User: A proline sits in a helix at this site on a bacterial GNAT family N-acetyltransferase. How does my 70-residue minibinder meet it?

Target: MEITYKQITPDTPSLIDLFNHSDYFPIKEKHDTKRIAKMFEKANLVISAWHNETLVGISRSLTDFCYCCYLSDLAVRDDYKRKGIGKKLVELTKEKAGDQCKLILQSSPGAMEFYTSIGMDRIDSAFIIQREI

Starting binder: GKEPERAFFKIIIIPKSAPEKKISWKIDVDEEEADKDAKEYARQFVRLAGRRHGLSTDPKDYKILIIRLN

The predicted pose of the binder on its target:
């Protein structure tokens, strides 16, 4: 099985297909197509993972390429999990953001061990004002 | 309220040649042109499924159900 990684933003149908068939935590309702399209339009570091022509993984980040990178969404298609795709997406995100950037994310409760297993440090100094809609 | 109205759909496609490869999605679209937009998503999903499974990308080779949820 060969997985190809590209720094391109997939089309909206491919993104909807991925999110409808993955455990995608940050978007509660996987049918919010207008919000998904805008999120990917506004992000400036998107890395996609492909098996042939099927989108099987995505990382979507916001970065200035010189100091900070926030990885907002990381999703892997359900039937492609545990094949190192998530780890590779994080590694490529850090690589493309560059050595000057810190890479930060908010983990789902179920993914905490994954992020430490790939070498990320846990921090305790984060604060949030939740989305209202 | 005064929020924009959205039409919610479940789209189910069933390849006639491989019914076990049935797949579904949930989407929303603006109420304006809702049926047209849902049909366009269904055509795109047929293309995706066909490419993934090495099957036809012609909608006529699929059973297509577009079910409004609201």
């Amino acid at each position: 099985m060969e997985i190809t990684y590209k720094q391109i933003t997939p089309d909206t149908p491919s993104l909807i297909d991925l999110f409808n068939h993955s455990d995608y935590f940050p978007i509660k309702e996987k049918h919010d197509t207008k919000r998904i399209a805008k999120m990917f339009e506004k992000a400036n570091l998107v890395i996609s993972a492909w098996h042939n022509e099927t989108l099987v993984g995505i990382s979507r980040s916001l970065t200035d390429f010189c100091y900070c990178c926030y990885l907002s969404d990381l999703a892997v298609r359900d039937d492609y999990k545990r094949k190192g795709i998530g780890k590779k997406l994080v590694e490529l995100t850090k690589e493309k953001a560059g050595d000057q950037c810190k890479l930060i994310l908010q983990s789902s409760p179920g993914a905490m061990e994954f992020y430490t297993s790939i070498g990320m440090d846990r921090i305790d100094s984060a604060f949030i004002i939740q989305r209202e809609i | 309220g005064k929020e924009p109205e959205r039409a919610f759909f479940k789209i189910i496609i069933i390849p006639k040649s491989a019914p076990e490869k049935k797949i579904s999605w949930k989407i929303d679209v603006d109420e304006e042109e809702a049926d047209k937009d849902a049909k366009e998503y269904a055509r795109q999903f047929v293309r995706l499924a066909g490419r993934r499974h090495g099957l036809s990308t012609d909608p006529k080779d699929y059973k297509i159900l577009i079910i409004r949820l609201n």

Model: The binder's helix lies over that proline, target P13, while its second strand runs past target N20 and H21 and pairs with the backbone of target H31. All structures and binding changes here come from computation, not measurement.

User: What happens with F45L and I66V in the binder?

Model: Predicted affinity is far lower. In the starting design, F45 on the helix rests against target P13 and I16, while I66 on the third strand has no lasting contact. The mutant cannot be placed reliably on the target. Losing the ring is the likelier cause, though the swaps come together.

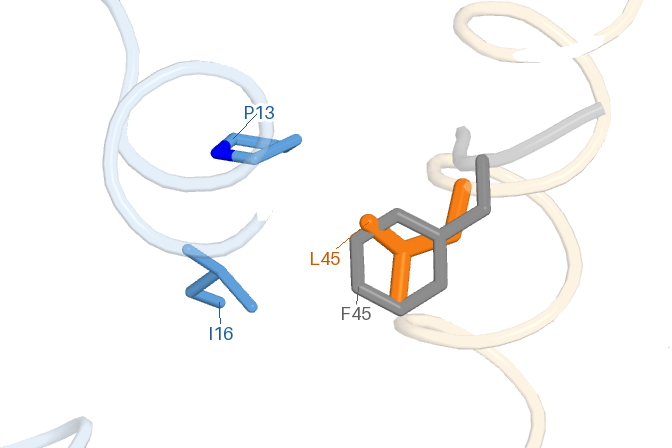
Binder F45L beside target P13 and I16, with the old side chain gray, the new one orange and target residues blue. Here and below, any dashes link polar atoms that lie close in one sampled model; the text follows the consensus of the predictions, so the two can differ.

User: And F45Q alone?

Model: This is expected to be a much weaker binder than the start, again with no dependable bound structure. Glutamine's polar amide is probably a poor substitute for a broad ring over the nonpolar target residues P13 and I16.

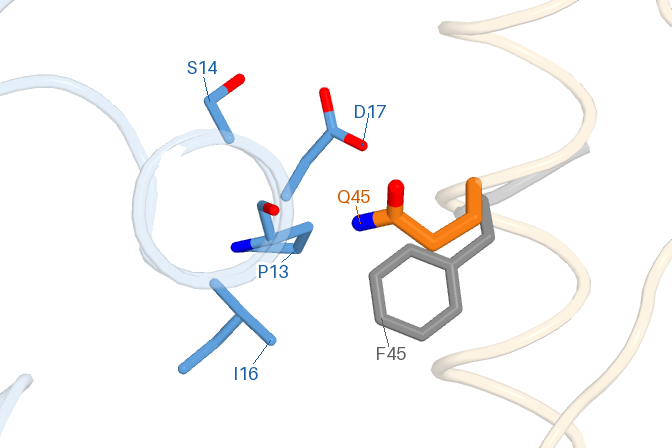
F45Q laid onto the starting pose, near target P13, S14, I16 and D17.

User: How about R6M with D28S?

Model: Predicted affinity is about the same. On the first strand, M6 lies against target K34, where arginine brought a like charge. On the second, S28 hydrogen-bonds to the backbone of target H31 and T33 but loses aspartate's packing on H31 and D32 and its backbone pairing with H31. Reduced repulsion may offset the lost contact.

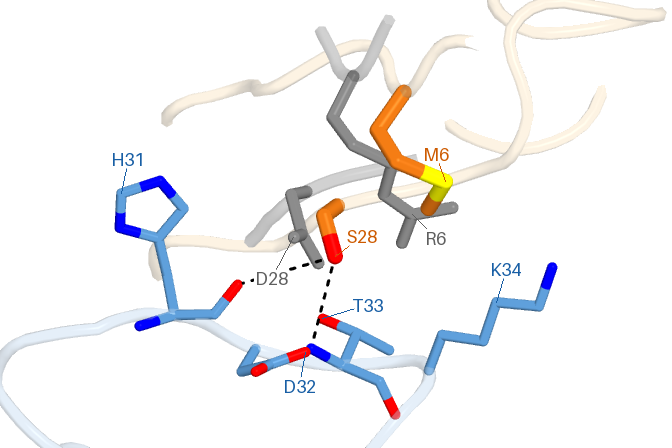
D28S and R6M with target H31, D32, T33 and K34.

User: What do W25R and D28V do?

Model: They lower predicted affinity sharply. Both sit on the second strand, where W25 spreads across target I16, D17, N20 and H21 and hydrogen-bonds to D17, and D28 meets target H31 through T33. No convincing complex emerges for the mutant. Arginine may be unable to replace the broad indole, but valine could share the blame.

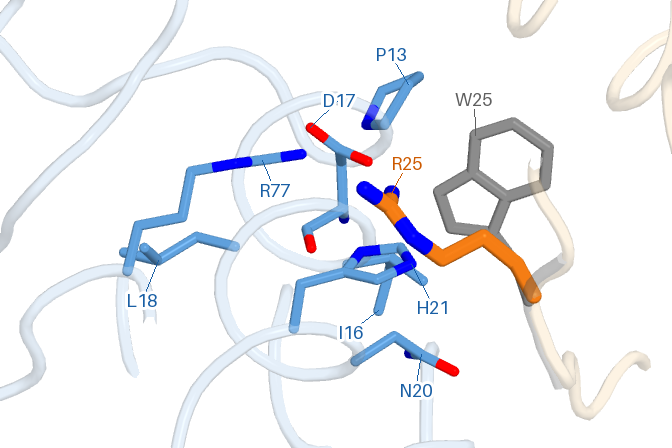
W25R superimposed on the starting pose, among target I16, D17, N20 and H21.

User: I23T and R52M?

Model: The mutant is expected to bind about as well as the start. On the second strand, I23 leans on target H21, whereas T23 only grazes D17 and H21, and binder S24 loses its backbone bond to H21. On the helix, M52 keeps contact with target T54, adds D17 and removes a positive charge near target R77. Binder R51 gains a salt bridge to target D11, so gains and losses may cancel.

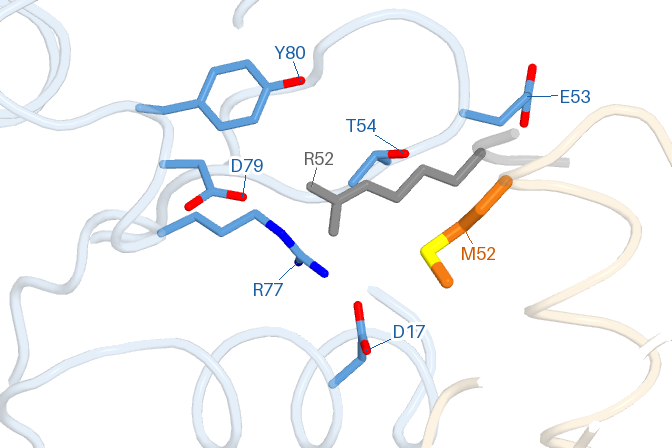
R52M near target D17, T54 and R77.

User: What about R51K with R52A?

Model: A weaker binder is expected. On the helix, K51 preserves the salt bridge to target E53, but A52 hardly reaches target T54, which arginine lay against. That lost packing is a plausible cause.

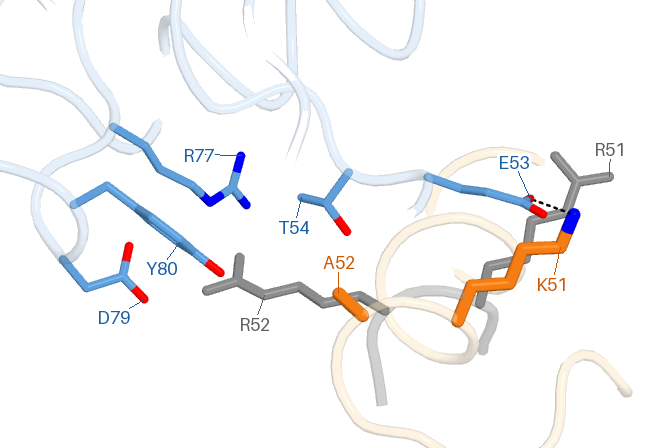
R52A and R51K beside target E53, T54 and R77.

User: And I23F with R52E?

Model: Predicted affinity is lower. F23 loses isoleucine's hold on target H21, and nearby binder S24 and W25 each lose some contact. E52 still touches target T54 but brings negative charge close to target D17. Either the loosened strand or the repulsion could matter.

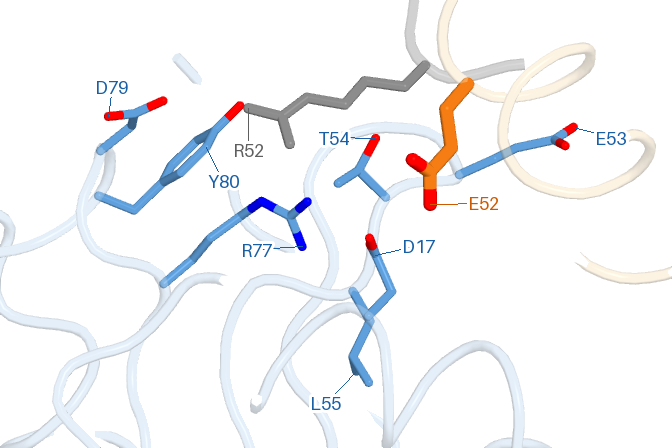
R52E with target D17, T54 and R77.

User: What comes of R6K and I23E?

Model: This mutant is expected to be a stronger binder and replaces the start as the best design so far. Where R6 sat near the like charge of target K34, K6 forms a salt bridge with target D32. E23 trades packing on target H21 for a place near acidic D17, which looks unhelpful. The contacts point toward lysine, but neither swap is isolated.

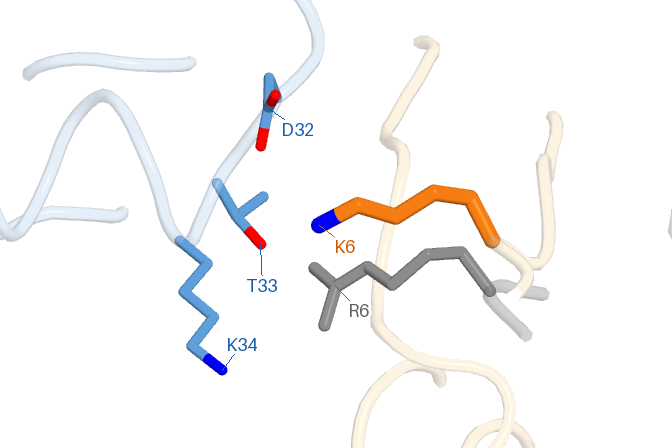
R6K beside target D32, T33 and K34.

User: With those carried forward, what does L48G do?

Model: Predicted affinity is much lower. L48 extends from the helix to target P13 and D17, and glycine keeps neither contact. Removing the side chain probably leaves a gap and may also destabilize the helix.

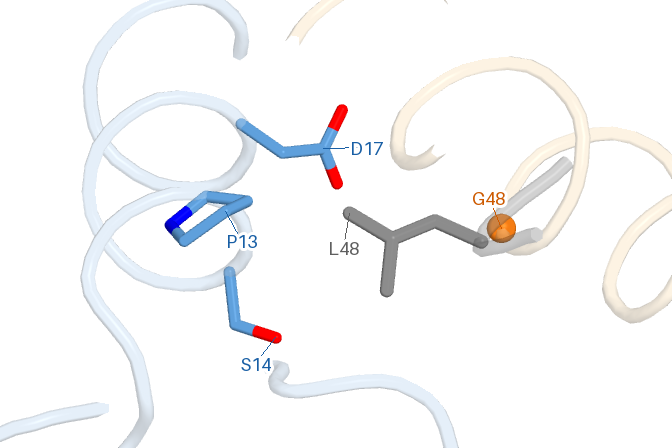
L48G opposite target P13, S14 and D17.

User: W25H and D30A?

Model: The pair is expected to make a weaker binder. H25 keeps the hydrogen bond to target D17 and packing on D17 and H21, but no longer covers N20. Further along the strand, A30 gives up the salt bridge to target K34, and binder F45 also slips off target P13. The smaller ring may cover too little, although alanine could contribute.

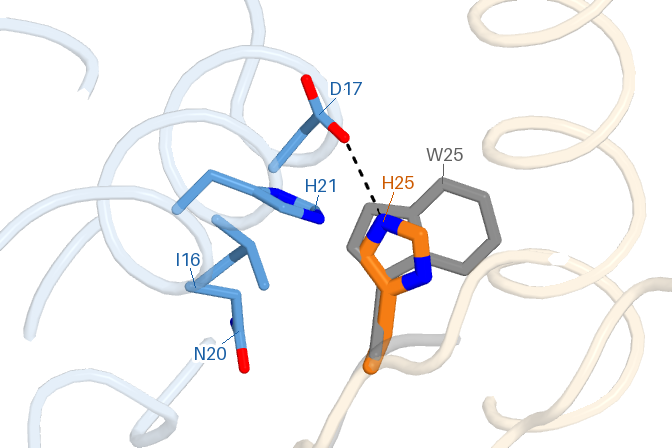
W25H against target I16, D17, N20 and H21.

User: How does F8Y with W25V fare?

Model: Its predicted affinity is far lower, and its position on the target is uncertain. F8, on the first strand, has no stable contact in the best design so far, while W25 covers target D17, N20 and H21. Valine offers neither that reach nor a side-chain hydrogen bond, making it the likelier cause.

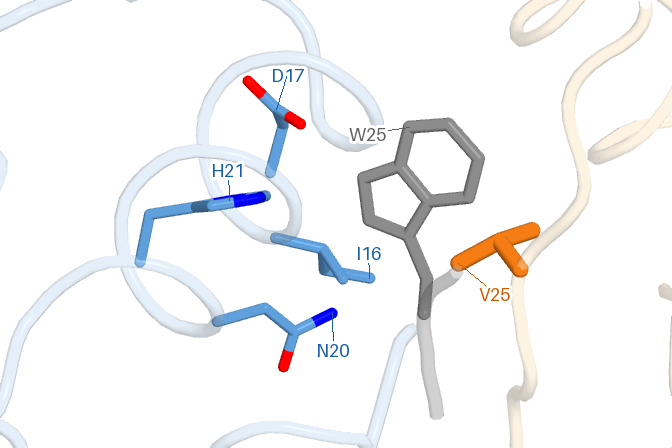
W25V with target I16, D17, N20 and H21.

User: What about D30E?

Model: Predicted affinity hardly moves. The longer glutamate touches target K34 without aspartate's salt bridge, suggesting that this charge pair is replaceable. D30 stays.

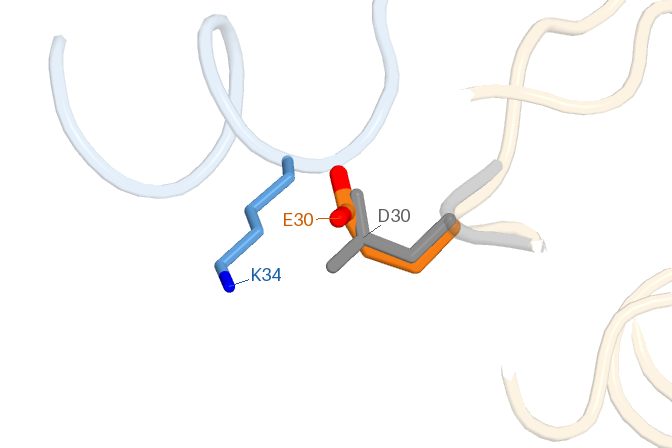
D30E next to target K34.

User: And F45I?

Model: A far weaker binder is expected. Phenylalanine covers target P13 and I16, whereas the isoleucine mutant has no trustworthy placement. Taken with leucine and glutamine, this suggests that being hydrophobic is not enough here and that the ring's size and flat shape matter.

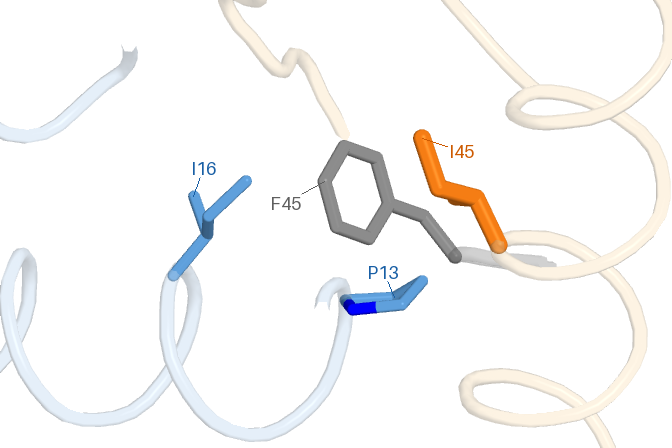
F45I facing target P13 and I16.

User: What happens with E3Y and D28L?

Model: Predicted affinity is higher, making this the best design so far. In a binder loop, E3 touches target I133, while Y3 has no settled contact here. L28 retains the backbone bonds to target H31 and T33 and extends its packing from H31 to D32. Binder K26 gains a backbone bond to target H31. An uncharged side chain may sit more comfortably beside acidic D32, though the two swaps cannot be separated.

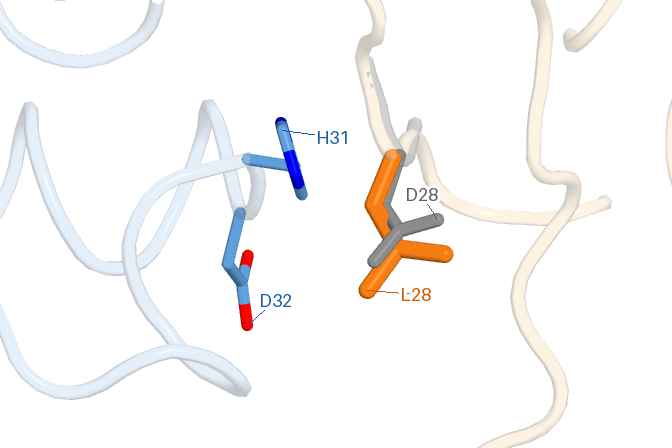
D28L alongside target H31 and D32.

User: Building on that, L48I?

Model: It is expected to be a stronger binder and becomes the best design so far. Isoleucine meets target P13 and D17 just as leucine does, so its own contacts do not explain the gain. Elsewhere, binder W25 gains packing on target H21, and binder R47 forms a salt bridge with target D11. The different branching may subtly reseat the helix.

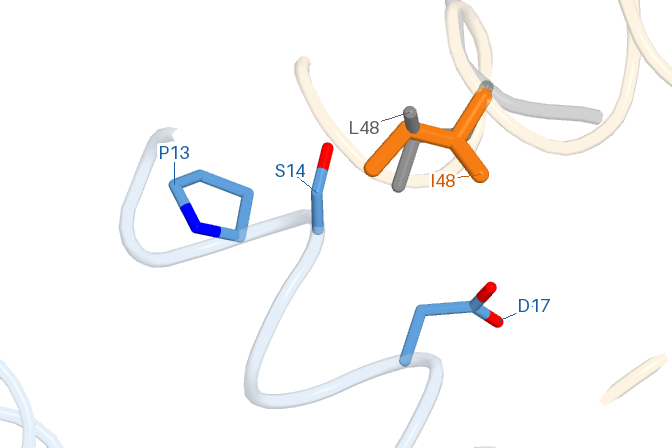
L48I near target P13, S14 and D17.

User: What does L28M do to that design?

Model: It leaves predicted affinity essentially level. Methionine keeps the backbone bonds to target H31 and T33 and the packing on D32, but not leucine's packing on H31. The backbone pairing seems to accommodate either side chain, and L28 stays.

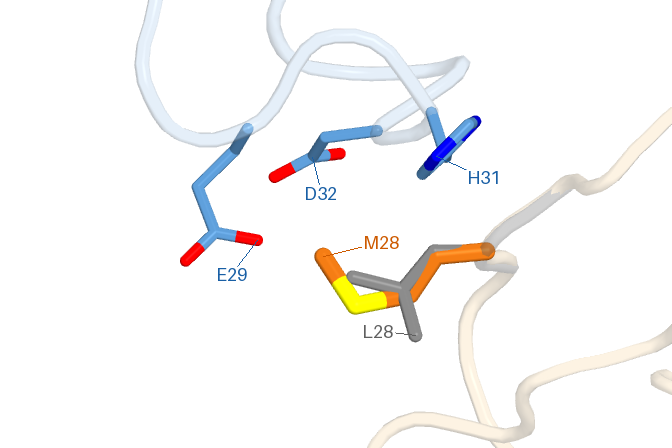
L28M with target E29, H31 and D32.

User: Y41F?

Model: The mutant is expected to be neither stronger nor weaker. Both rings reach from the helix to target T12, P13 and T33, so tyrosine's hydroxyl appears to add little. The swap is not kept.

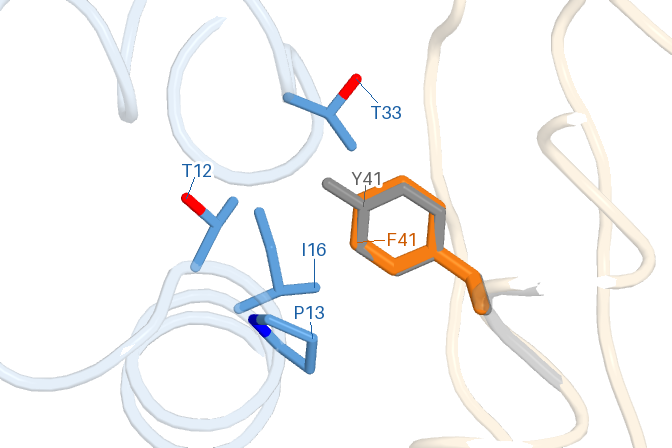
Y41F among target T12, P13, I16 and T33.

User: How about D30T with R51K?

Model: Predicted affinity is similar, and neither swap carries forward. T30 touches target K34 without the salt bridge, while K51 matches arginine's packing and charge pairing with target E53. This tolerance of lysine hints that alanine caused the earlier loss with R51K and R52A.

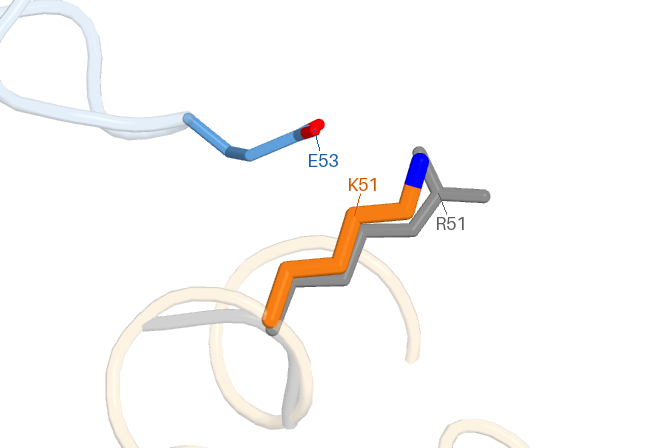
R51K beside target E53.

User: And K26Y with D30P?

Model: No real change in affinity is predicted. On the second strand, Y26 preserves lysine's backbone bonds to target N20 and H31 and its packing on H31. P30 stays against target K34 but loses the salt bridge. Position 26 probably tolerates the swap because its hydrogen bonds use the main chain.

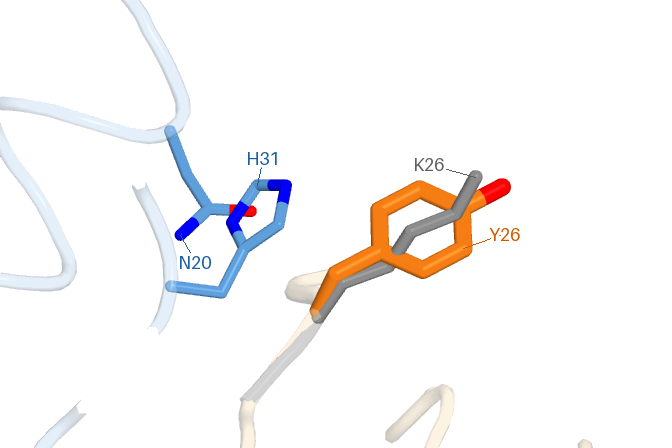
K26Y near target N20 and H31.

User: Which design ranks highest overall?

Model: The one carrying E3Y, R6K, I23E, D28L and L48I, which is expected to be a much stronger binder than the start. Its interface is modelled with confidence. In that structure, binder Y3 does touch target I133, while the bridge from binder K6 to target D32 is absent, so those contacts deserve caution.

Its sequence: GKYPEKAFFKIIIIPKSAPEKKESWKILVDEEEADKDAKEYARQFVRIAGRRHGLSTDPKDYKILIIRLN

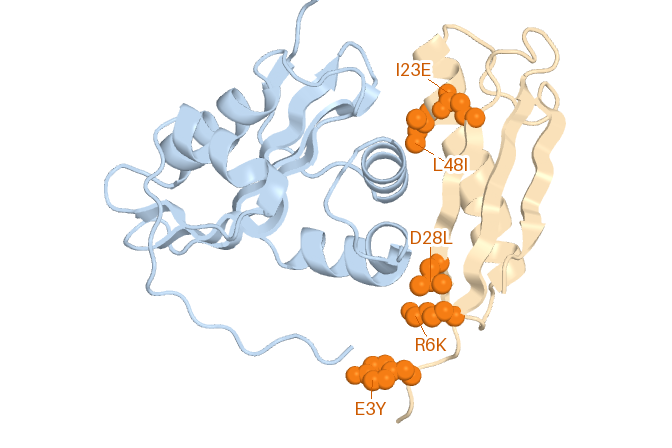
The whole final complex, with the target pale blue, the binder pale orange and side chains that differ from the start as orange spheres.

User: So what does this target want from a binder?

Model: The predictions favor close, well-shaped cover over the target helix from P13 to H21. That means phenylalanine at binder position 45 against target P13 and I16, and a branched hydrophobic residue at 48, with isoleucine ahead of leucine. They also favor tryptophan at 25, spanning target D17, N20 and H21 and hydrogen-bonding to D17, although its replacements all come with a second swap.

Along the target's H31 to T33 stretch, they favor backbone pairing, with leucine or methionine at binder position 28. Binder position 41 accepts tyrosine or phenylalanine, 51 takes arginine or lysine opposite target E53, and 52 seems to suit a long, non-acidic side chain against target T54. Binder positions 26 and 30 look permissive.

The swaps to avoid, by these predictions, are those that remove the ring at 45, strip the side chain from 48 or replace the indole at 25, and probably alanine or glutamate at 52.